The target is bacteriohemerythrin from Arenimonas.

Target sequence: MQILVWNDGLDIGIDVIDGQHRTIADNLNRLARARHGGGSDEVAQVFEQTADYALFHFGFEESLLEEAGYELLDSHRRAHAVFIDRVRALQDRFRAGEDTSEALHALLADWLFNHIRHEDRAYVDAVRAYMGATRN

Starting minibinder: MLERLKRALRKAVKSSKKPKKKKKLKKVLSEVLDIFEKLPDDSDKAYEEAVKIVESNGFNTQQNSDLNFFIFLLEINPDKDNIKKARKYLKKL

Modelled complex:
Amino acid sequence: MQILVWNDGLDIGIDVIDGQHRTIADNLNRLARARHGGGSDEVAQVFEQTADYALFHFGFEESLLEEAGYELLDSHRRAHAVFIDRVRALQDRFRAGEDTSEALHALLADWLFNHIRHEDRAYVDAVRAYMGATRN
Amino acid sequence: MLERLKRALRKAVKSSKKPKKKKKLKKVLSEVLDIFEKLPDDSDKAYEEAVKIVESNGFNTQQNSDLNFFIFLLEINPDKDNIKKARKYLKKL
Repeated sequence: MQILVWNDGLDIGIDVIDGQHRTIADNLNRLARARHGGGSDEVAQVFEQTADYALFHFGFEESLLEEAGYELLDSHRRAHAVFIDRVRALQDRFRAGEDTSEALHALLADWLFNHIRHEDRAYVDAVRAYMGATRN
Repeated sequence: MLERLKRALRKAVKSSKKPKKKKKLKKVLSEVLDIFEKLPDDSDKAYEEAVKIVESNGFNTQQNSDLNFFIFLLEINPDKDNIKKARKYLKKL
């Protein structure tokens, strides 16, 4: 499993979202380290924390986009639904005894970088307008 | 903003499906509203105290997006009139 190196170019300029993205990357690195040198209990704990946080992030982002009135929200939700289903399937298999930690790491790492590069610019202006109006 | 705050509050309450947990969550959310009302000029501190209260009562803000988003909305606009109206709305839920 790769160690992800975060850089400032991955920030989109929405502080709460940038923080959540960084937490996902940190959790992926914790999973990689636990798999390398940790016991099975540590791997299981970090696996569940990583999966649960990713699912939390998807829900938070969708709530933010909904309240911001982002016109492509339905498309964004459909893309998330595919990843949500895959994360939950890996969780189910992990709980049944299969070590899906490498699969989870690969899924979320690929999603994280593709999500930032290809989707985030589309909603940034809408979210910034919403947050500016809300604060003022 | 008030309608968005009320919608977020409703979603946060409904995130707990068991009646006993929902009743406890409603009490905790009332305390969260009190915290933001008492700290109108320091929303960062209010946010930290709100997270502490929520988590000390057995809820996890990092695993409940509806709950976390409600607290986020309070943090970015802790308006006293909206807080009062949200408290009134919470009683109806």

Every structure and binding outcome here is computed rather than measured.

Problem: If you try R4Y and I76L in the binder, what do you anticipate for binding?

Solution: A predicted decline. Binder R4, in helix 1, loses its salt bridge to target E67. In a different pose, the tyrosine meets target F56, F60 and S63, while position 76 in helix 4 moves from target T134 and R135 to Y130. Losing the charge pair may contribute. The starting design stays the parent, the best so far.

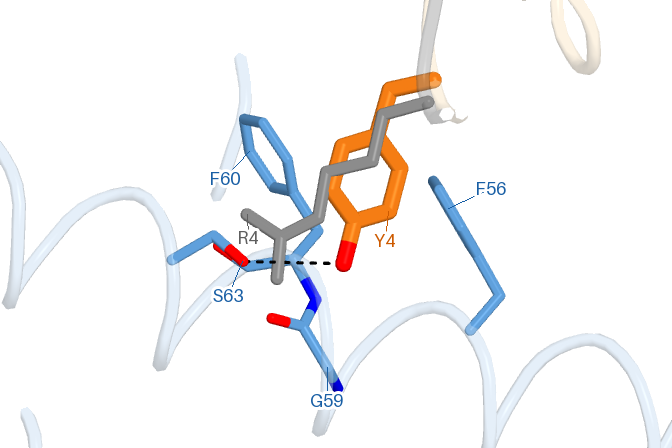
R4Y by target F56, G59, F60 and S63, old binder overlaid on the new pose (old side chain gray, new orange, target blue). Dashes in these pictures mark polar contacts in a single prediction; some don't hold up in repeat predictions, and the text doesn't count them.

Problem: How do K11Y and T61Y affect complex formation?

Solution: It is predicted to be strongly disfavoured, with no reliable pose. Tyrosine cannot keep binder K11's salt bridge to target E66, and may be too bulky at helix 4 position 61, which only grazes target F56 in the parent. Neither swap is kept.

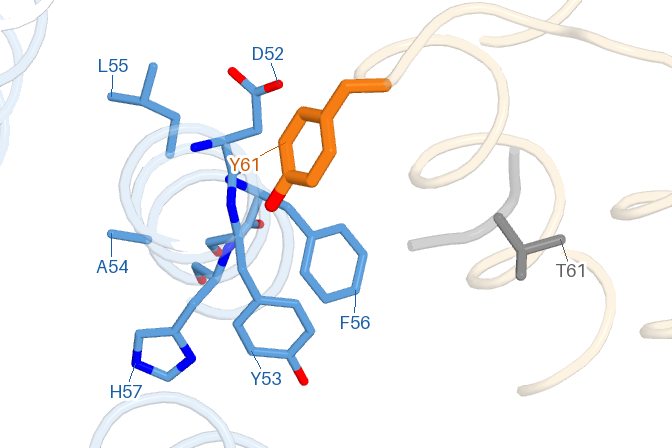
T61Y overlaid on the parent's pose, near target residues D52 through H57.

Problem: Are N68A and I76L together affinity-enhancing, reducing or neutral?

Solution: Enhancing, by prediction. In helix 4, A68 still lies against target F56 and F60, and L76 touches target M131 and T134. Nonpolar groups plausibly suit these greasy neighbours, offsetting binder Q63's lost hydrogen bond to target D52. Both swaps enter the parent.

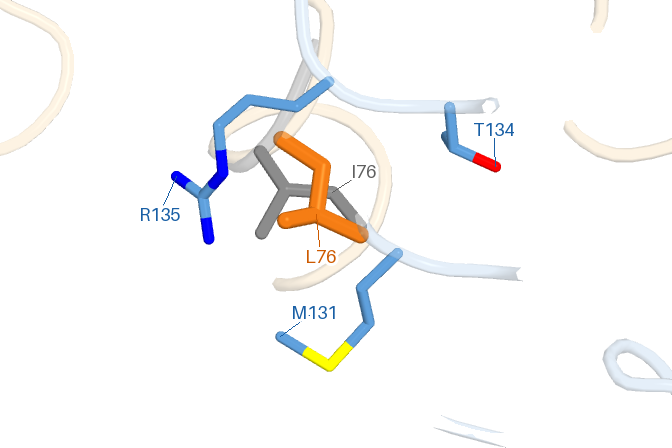
I76L beside target M131, T134 and R135.

Problem: What would you expect from N64E with F72Q?

Solution: A steep predicted decline, without a dependable pose. Binder F72 rests on target V16, F60, L64 and M131, a hydrophobic patch that probably suits glutamine poorly. N64E also puts a charge near target F56. The parent stands.

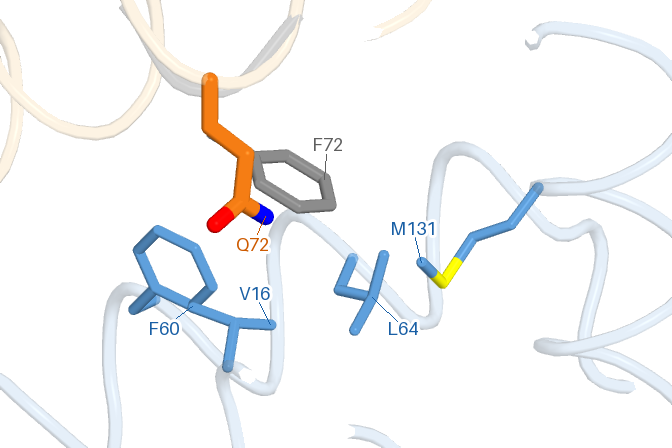
F72Q overlaid on the parent's pose, with target V16, F60, L64 and M131.

Problem: Predict the effect of F69N and P78L on complex formation.

Solution: The model strongly disfavours it and cannot place the binder with confidence. Binder F69 spans target F60, S63, L64 and E67, whereas loop residue P78 only brushes target N136. Losing the ring is the likelier cause, and both swaps are dropped.

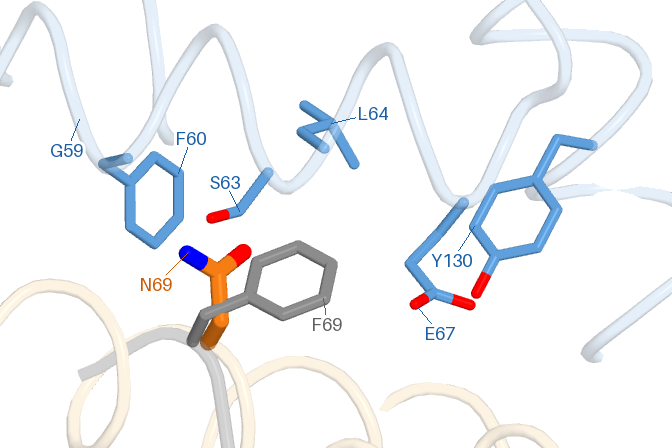
F69N with target G59, F60, S63, L64, E67 and Y130.

Problem: How would you categorise R7Y with K11Y?

Solution: Strongly affinity-reducing, as modelled. Helix 1 loses salt bridges to target E67 and E66, and neither tyrosine finds a lasting partner. The pose shifts and binder F72 leaves target V16, suggesting that these charges help position the binder. The parent stays.

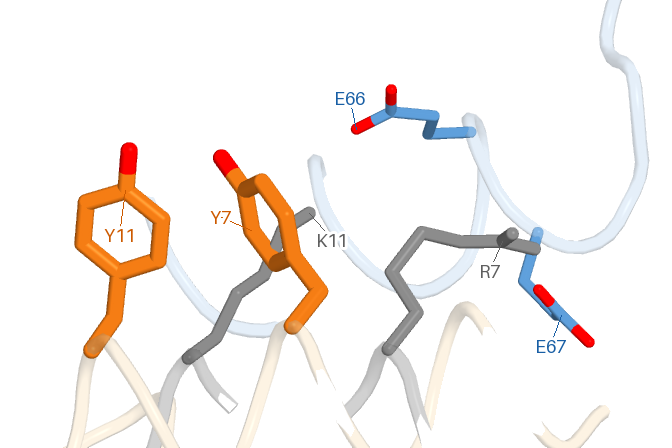
R7Y and K11Y near target E66 and E67.

Problem: If you try N64A and D66V, what happens to binding?

Solution: A predicted improvement. Both helix 4 positions still just skim the target, at F56 and S63 respectively. Nearby, binder T61 gains target D52 and L55, and binder S65 hydrogen-bonds to the target F56 backbone, though some other packing is lost. Shedding polar groups may let the helix settle differently. Both swaps carry forward.

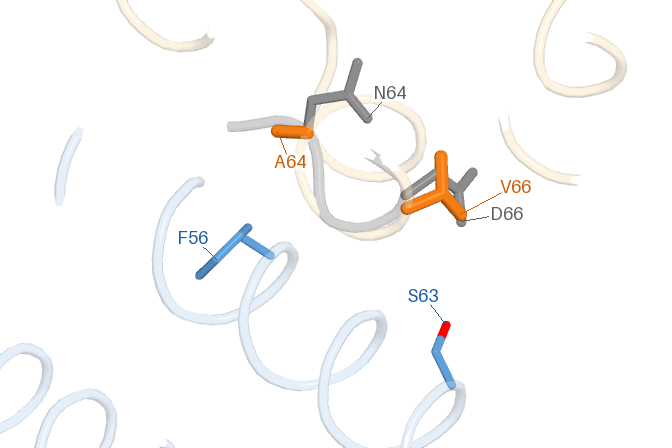
N64A and D66V beside target F56 and S63.

Problem: What do R4L and K11H do to complex formation?

Solution: It is predicted to suffer badly, with no trustworthy pose. In this parent, binder R4 lies against target Y130 and hydrogen-bonds to T134, while binder K11 bonds to target S63 and E66. Leucine cannot hydrogen-bond through its side chain, and histidine is shorter than lysine and mostly uncharged. Both are discarded.

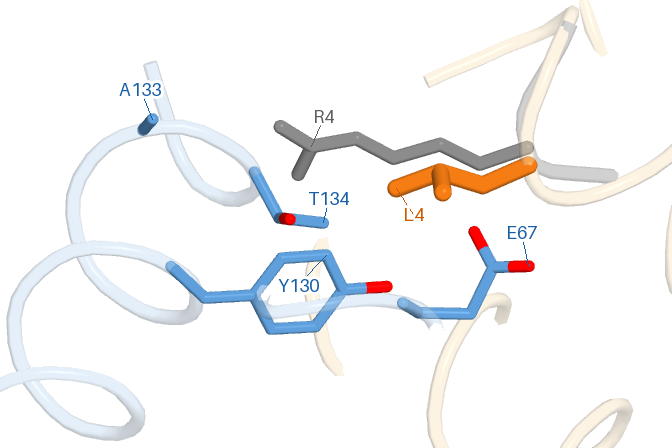
R4L overlaid on the parent's pose, with target E67, Y130, A133 and T134.

Problem: Which affinity category fits R4F with K11S?

Solution: Sharply reducing, in the prediction. Binder F4 still touches target Y130 and T134 but makes no hydrogen bond, S11 loses hold of the target, and L76 slips off target T134 and R135. Packing alone seems not to replace the long, charged side chains. The parent remains.

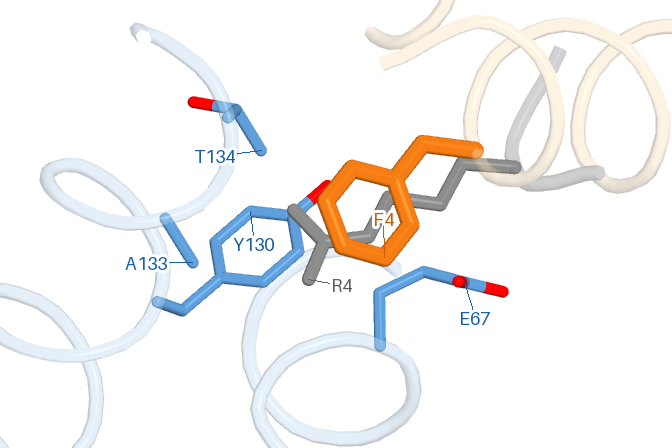
R4F with target E67, Y130, A133 and T134.

Problem: What outcome do you anticipate for A68E with L73T?

Solution: Essentially no predicted change. Binder E68 keeps contact with target F56 and F60, while T73 has only a light touch on target Y130, where leucine sat firmly. These helix 4 positions appear tolerant, but neither swap is adopted.

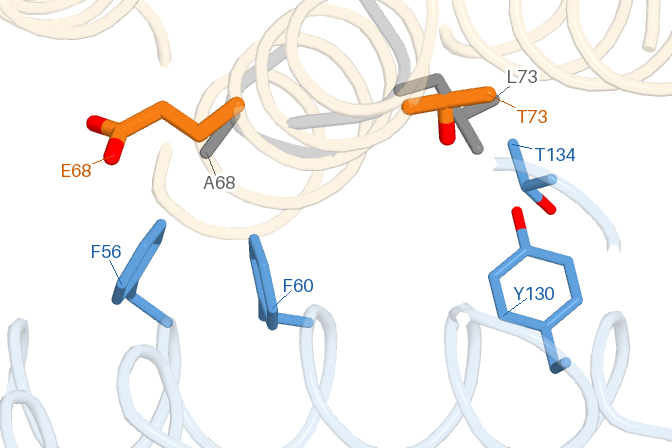
A68E and L73T with target F56, F60, Y130 and T134.

Problem: Predict how F69R and F72I affect the complex.

Solution: Its formation is strongly disfavoured in the model, and the pose is uncertain. Both binder rings covering target F60 and L64 are gone. Arginine brings charge to an oily surface, and isoleucine probably covers less of it. The parent keeps its phenylalanines.

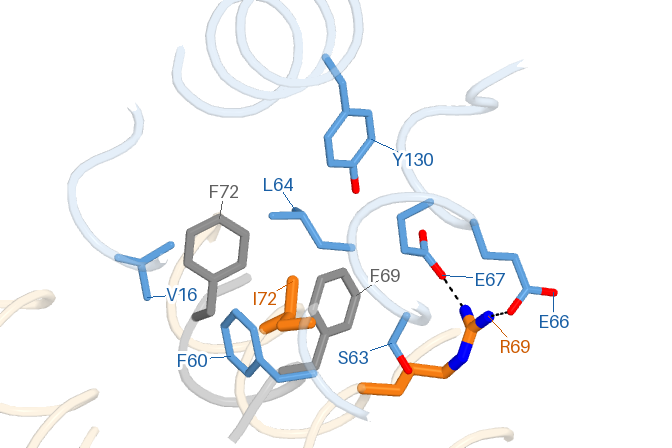
F69R and F72I with target V16, F60, S63, L64, E66, E67 and Y130.

Problem: Categorise the effect of T61S and V66N on affinity.

Solution: Predicted to be enhancing. Binder S61 hydrogen-bonds to the target D52 backbone, which threonine only leaned on, and touches target L55 and F56. Binder A64 now rests on F56 too, while N66 still grazes target S63. The smaller serine may allow a closer fit, though the swaps are not tested separately. Both join the parent.

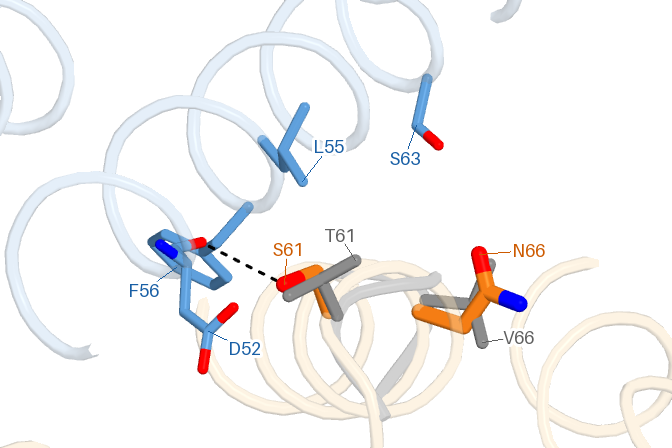
T61S and V66N with target D52, L55, F56 and S63.

Problem: What would R4N and S65Q do to binding?

Solution: A decline is predicted. Binder N4 hydrogen-bonds to target Y130 but loses T134, perhaps for lack of reach. Binder Q65 gives up serine's bonds to the target F56 and F60 backbone, and may be bulky for the spot over target G59. Neither is retained.

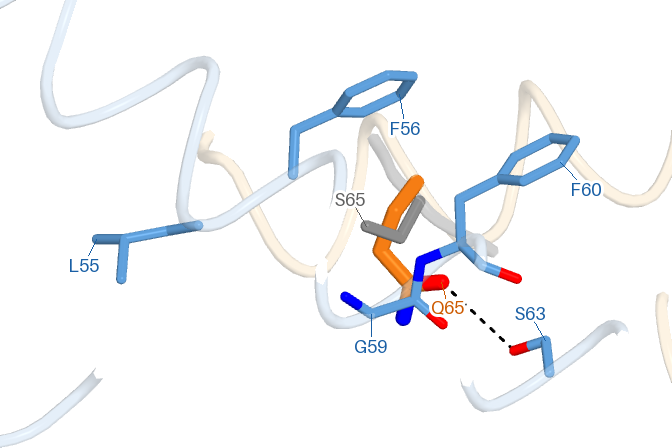
S65Q with target L55, F56, G59, F60 and S63.

Problem: How does complex formation respond to F69Y and L76F?

Solution: It is predicted to be heavily disfavoured, and no pose is convincing. Binder position 69 gains a hydroxyl in its seat by target F60, L64 and Y130, and position 76 grows beside target M131, T134 and R135. Either could crowd the interface. The parent holds.

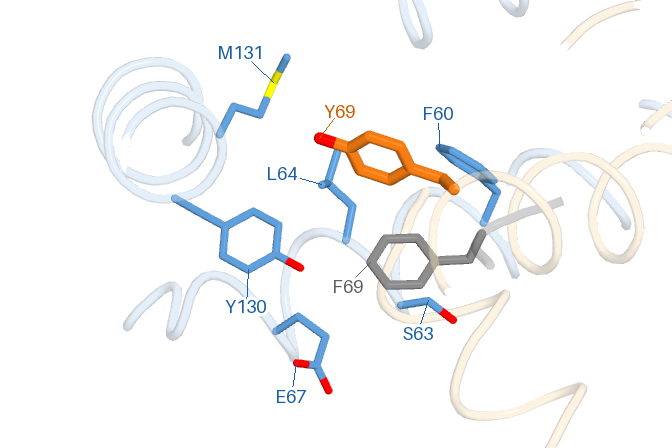
F69Y overlaid on the parent's pose, with target F60, S63, L64, E67, Y130 and M131.

Problem: Are S65A and N82E enhancing, reducing or neutral for affinity?

Solution: Neutral, by prediction. Binder A65 lies against target F56, G59 and F60 without serine's hydrogen bonds, suggesting that small size matters more than the hydroxyl. Position 82, in helix 5, has no regular target contact. The parent is unchanged.

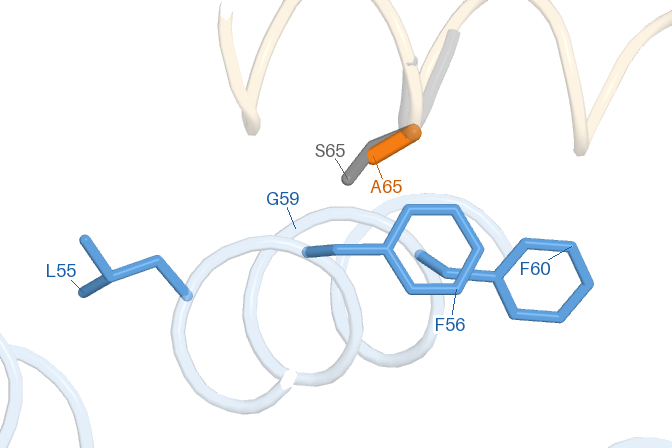
S65A with target L55, F56, G59 and F60.

Problem: What do you expect if you try K22R and N82E?

Solution: Essentially no change in predicted binding. Neither position, in helices 2 and 5, engages the target consistently. Binder L76 loses target M131 and binder N77 its bond to target T134, at no evident cost. The swaps are set aside.

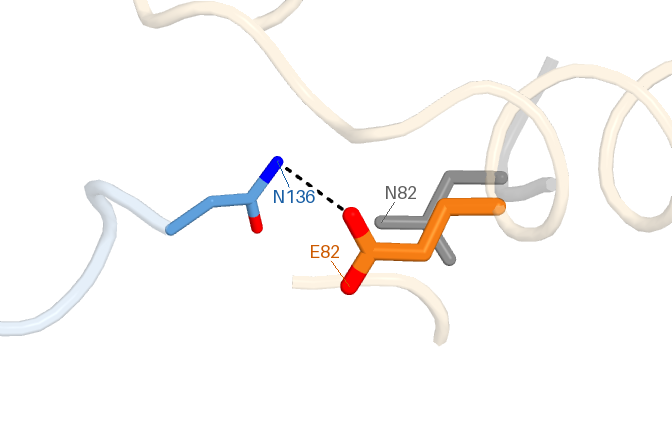
N82E with target N136.

Problem: Predict the outcome of S65A and D81E for complex formation.

Solution: It is predicted to be about unaffected. Alanine again fits over target G59, and helix 5 position 81 keeps its charge and stays off the interface. The parent stays.

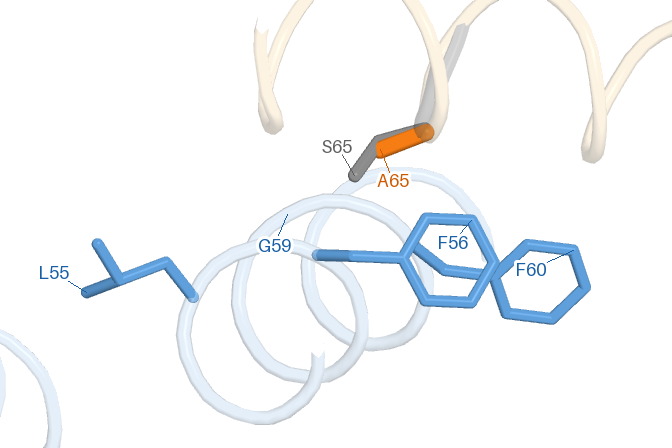
S65A beside target L55, F56, G59 and F60.

Problem: How would you classify A12V with S65A?

Solution: Affinity-neutral, as computed. Position 12 in helix 1 has no persistent target contact either way, and A65 nestles against target F56, G59 and F60. Neither swap is kept.

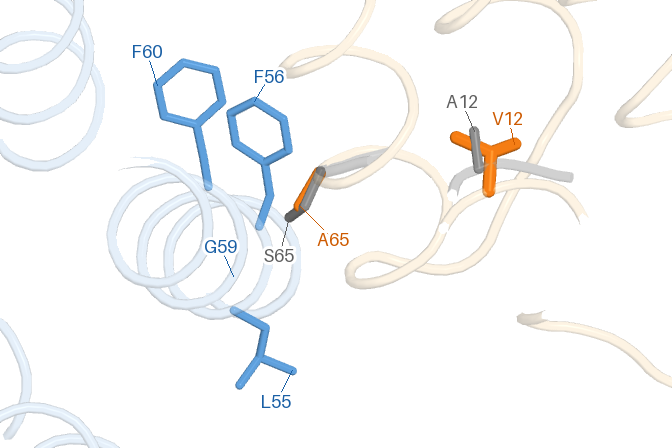
S65A and A12V, with target L55, F56, G59 and F60.

The best design comes from trial 12 and carries T61S, N64A, D66N, N68A and I76L. It has a confidently modelled interface and is predicted to bind far better than the start.

Final sequence: MLERLKRALRKAVKSSKKPKKKKKLKKVLSEVLDIFEKLPDDSDKAYEEAVKIVESNGFNSQQASNLAFFIFLLELNPDKDNIKKARKYLKKL

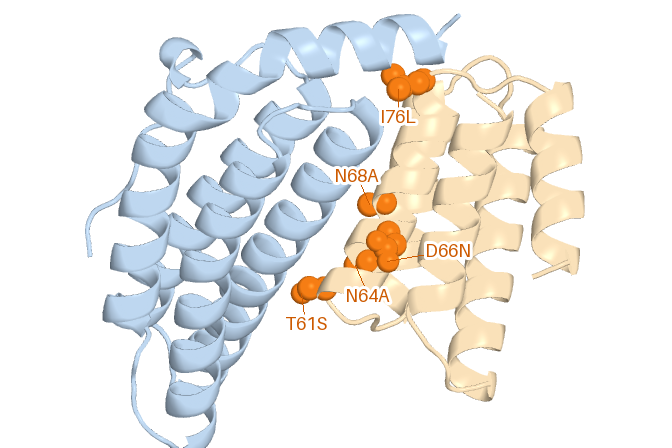
The final complex, target pale blue and binder pale orange, with changed side chains as orange spheres.

For this target, the predictions favour a hydrophobic helix 4 face supported by charges on helix 1. Binder F69 and F72 cover the patch around target F60 and L64, with L76 beside target M131 and T134. Small side chains suit binder positions 61, 64 and 65 along target D52 to F60, and alanine suits 68, although glutamate appears tolerated there. On helix 1, the models prefer R4 against target Y130 and T134, and R7 and K11 paired with target E67 and E66.

They argue against removing those positive charges, replacing either phenylalanine, or adding bulk at binder positions 61, 65 and 76. Because the swaps come in pairs, each of these single-position preferences remains an inference.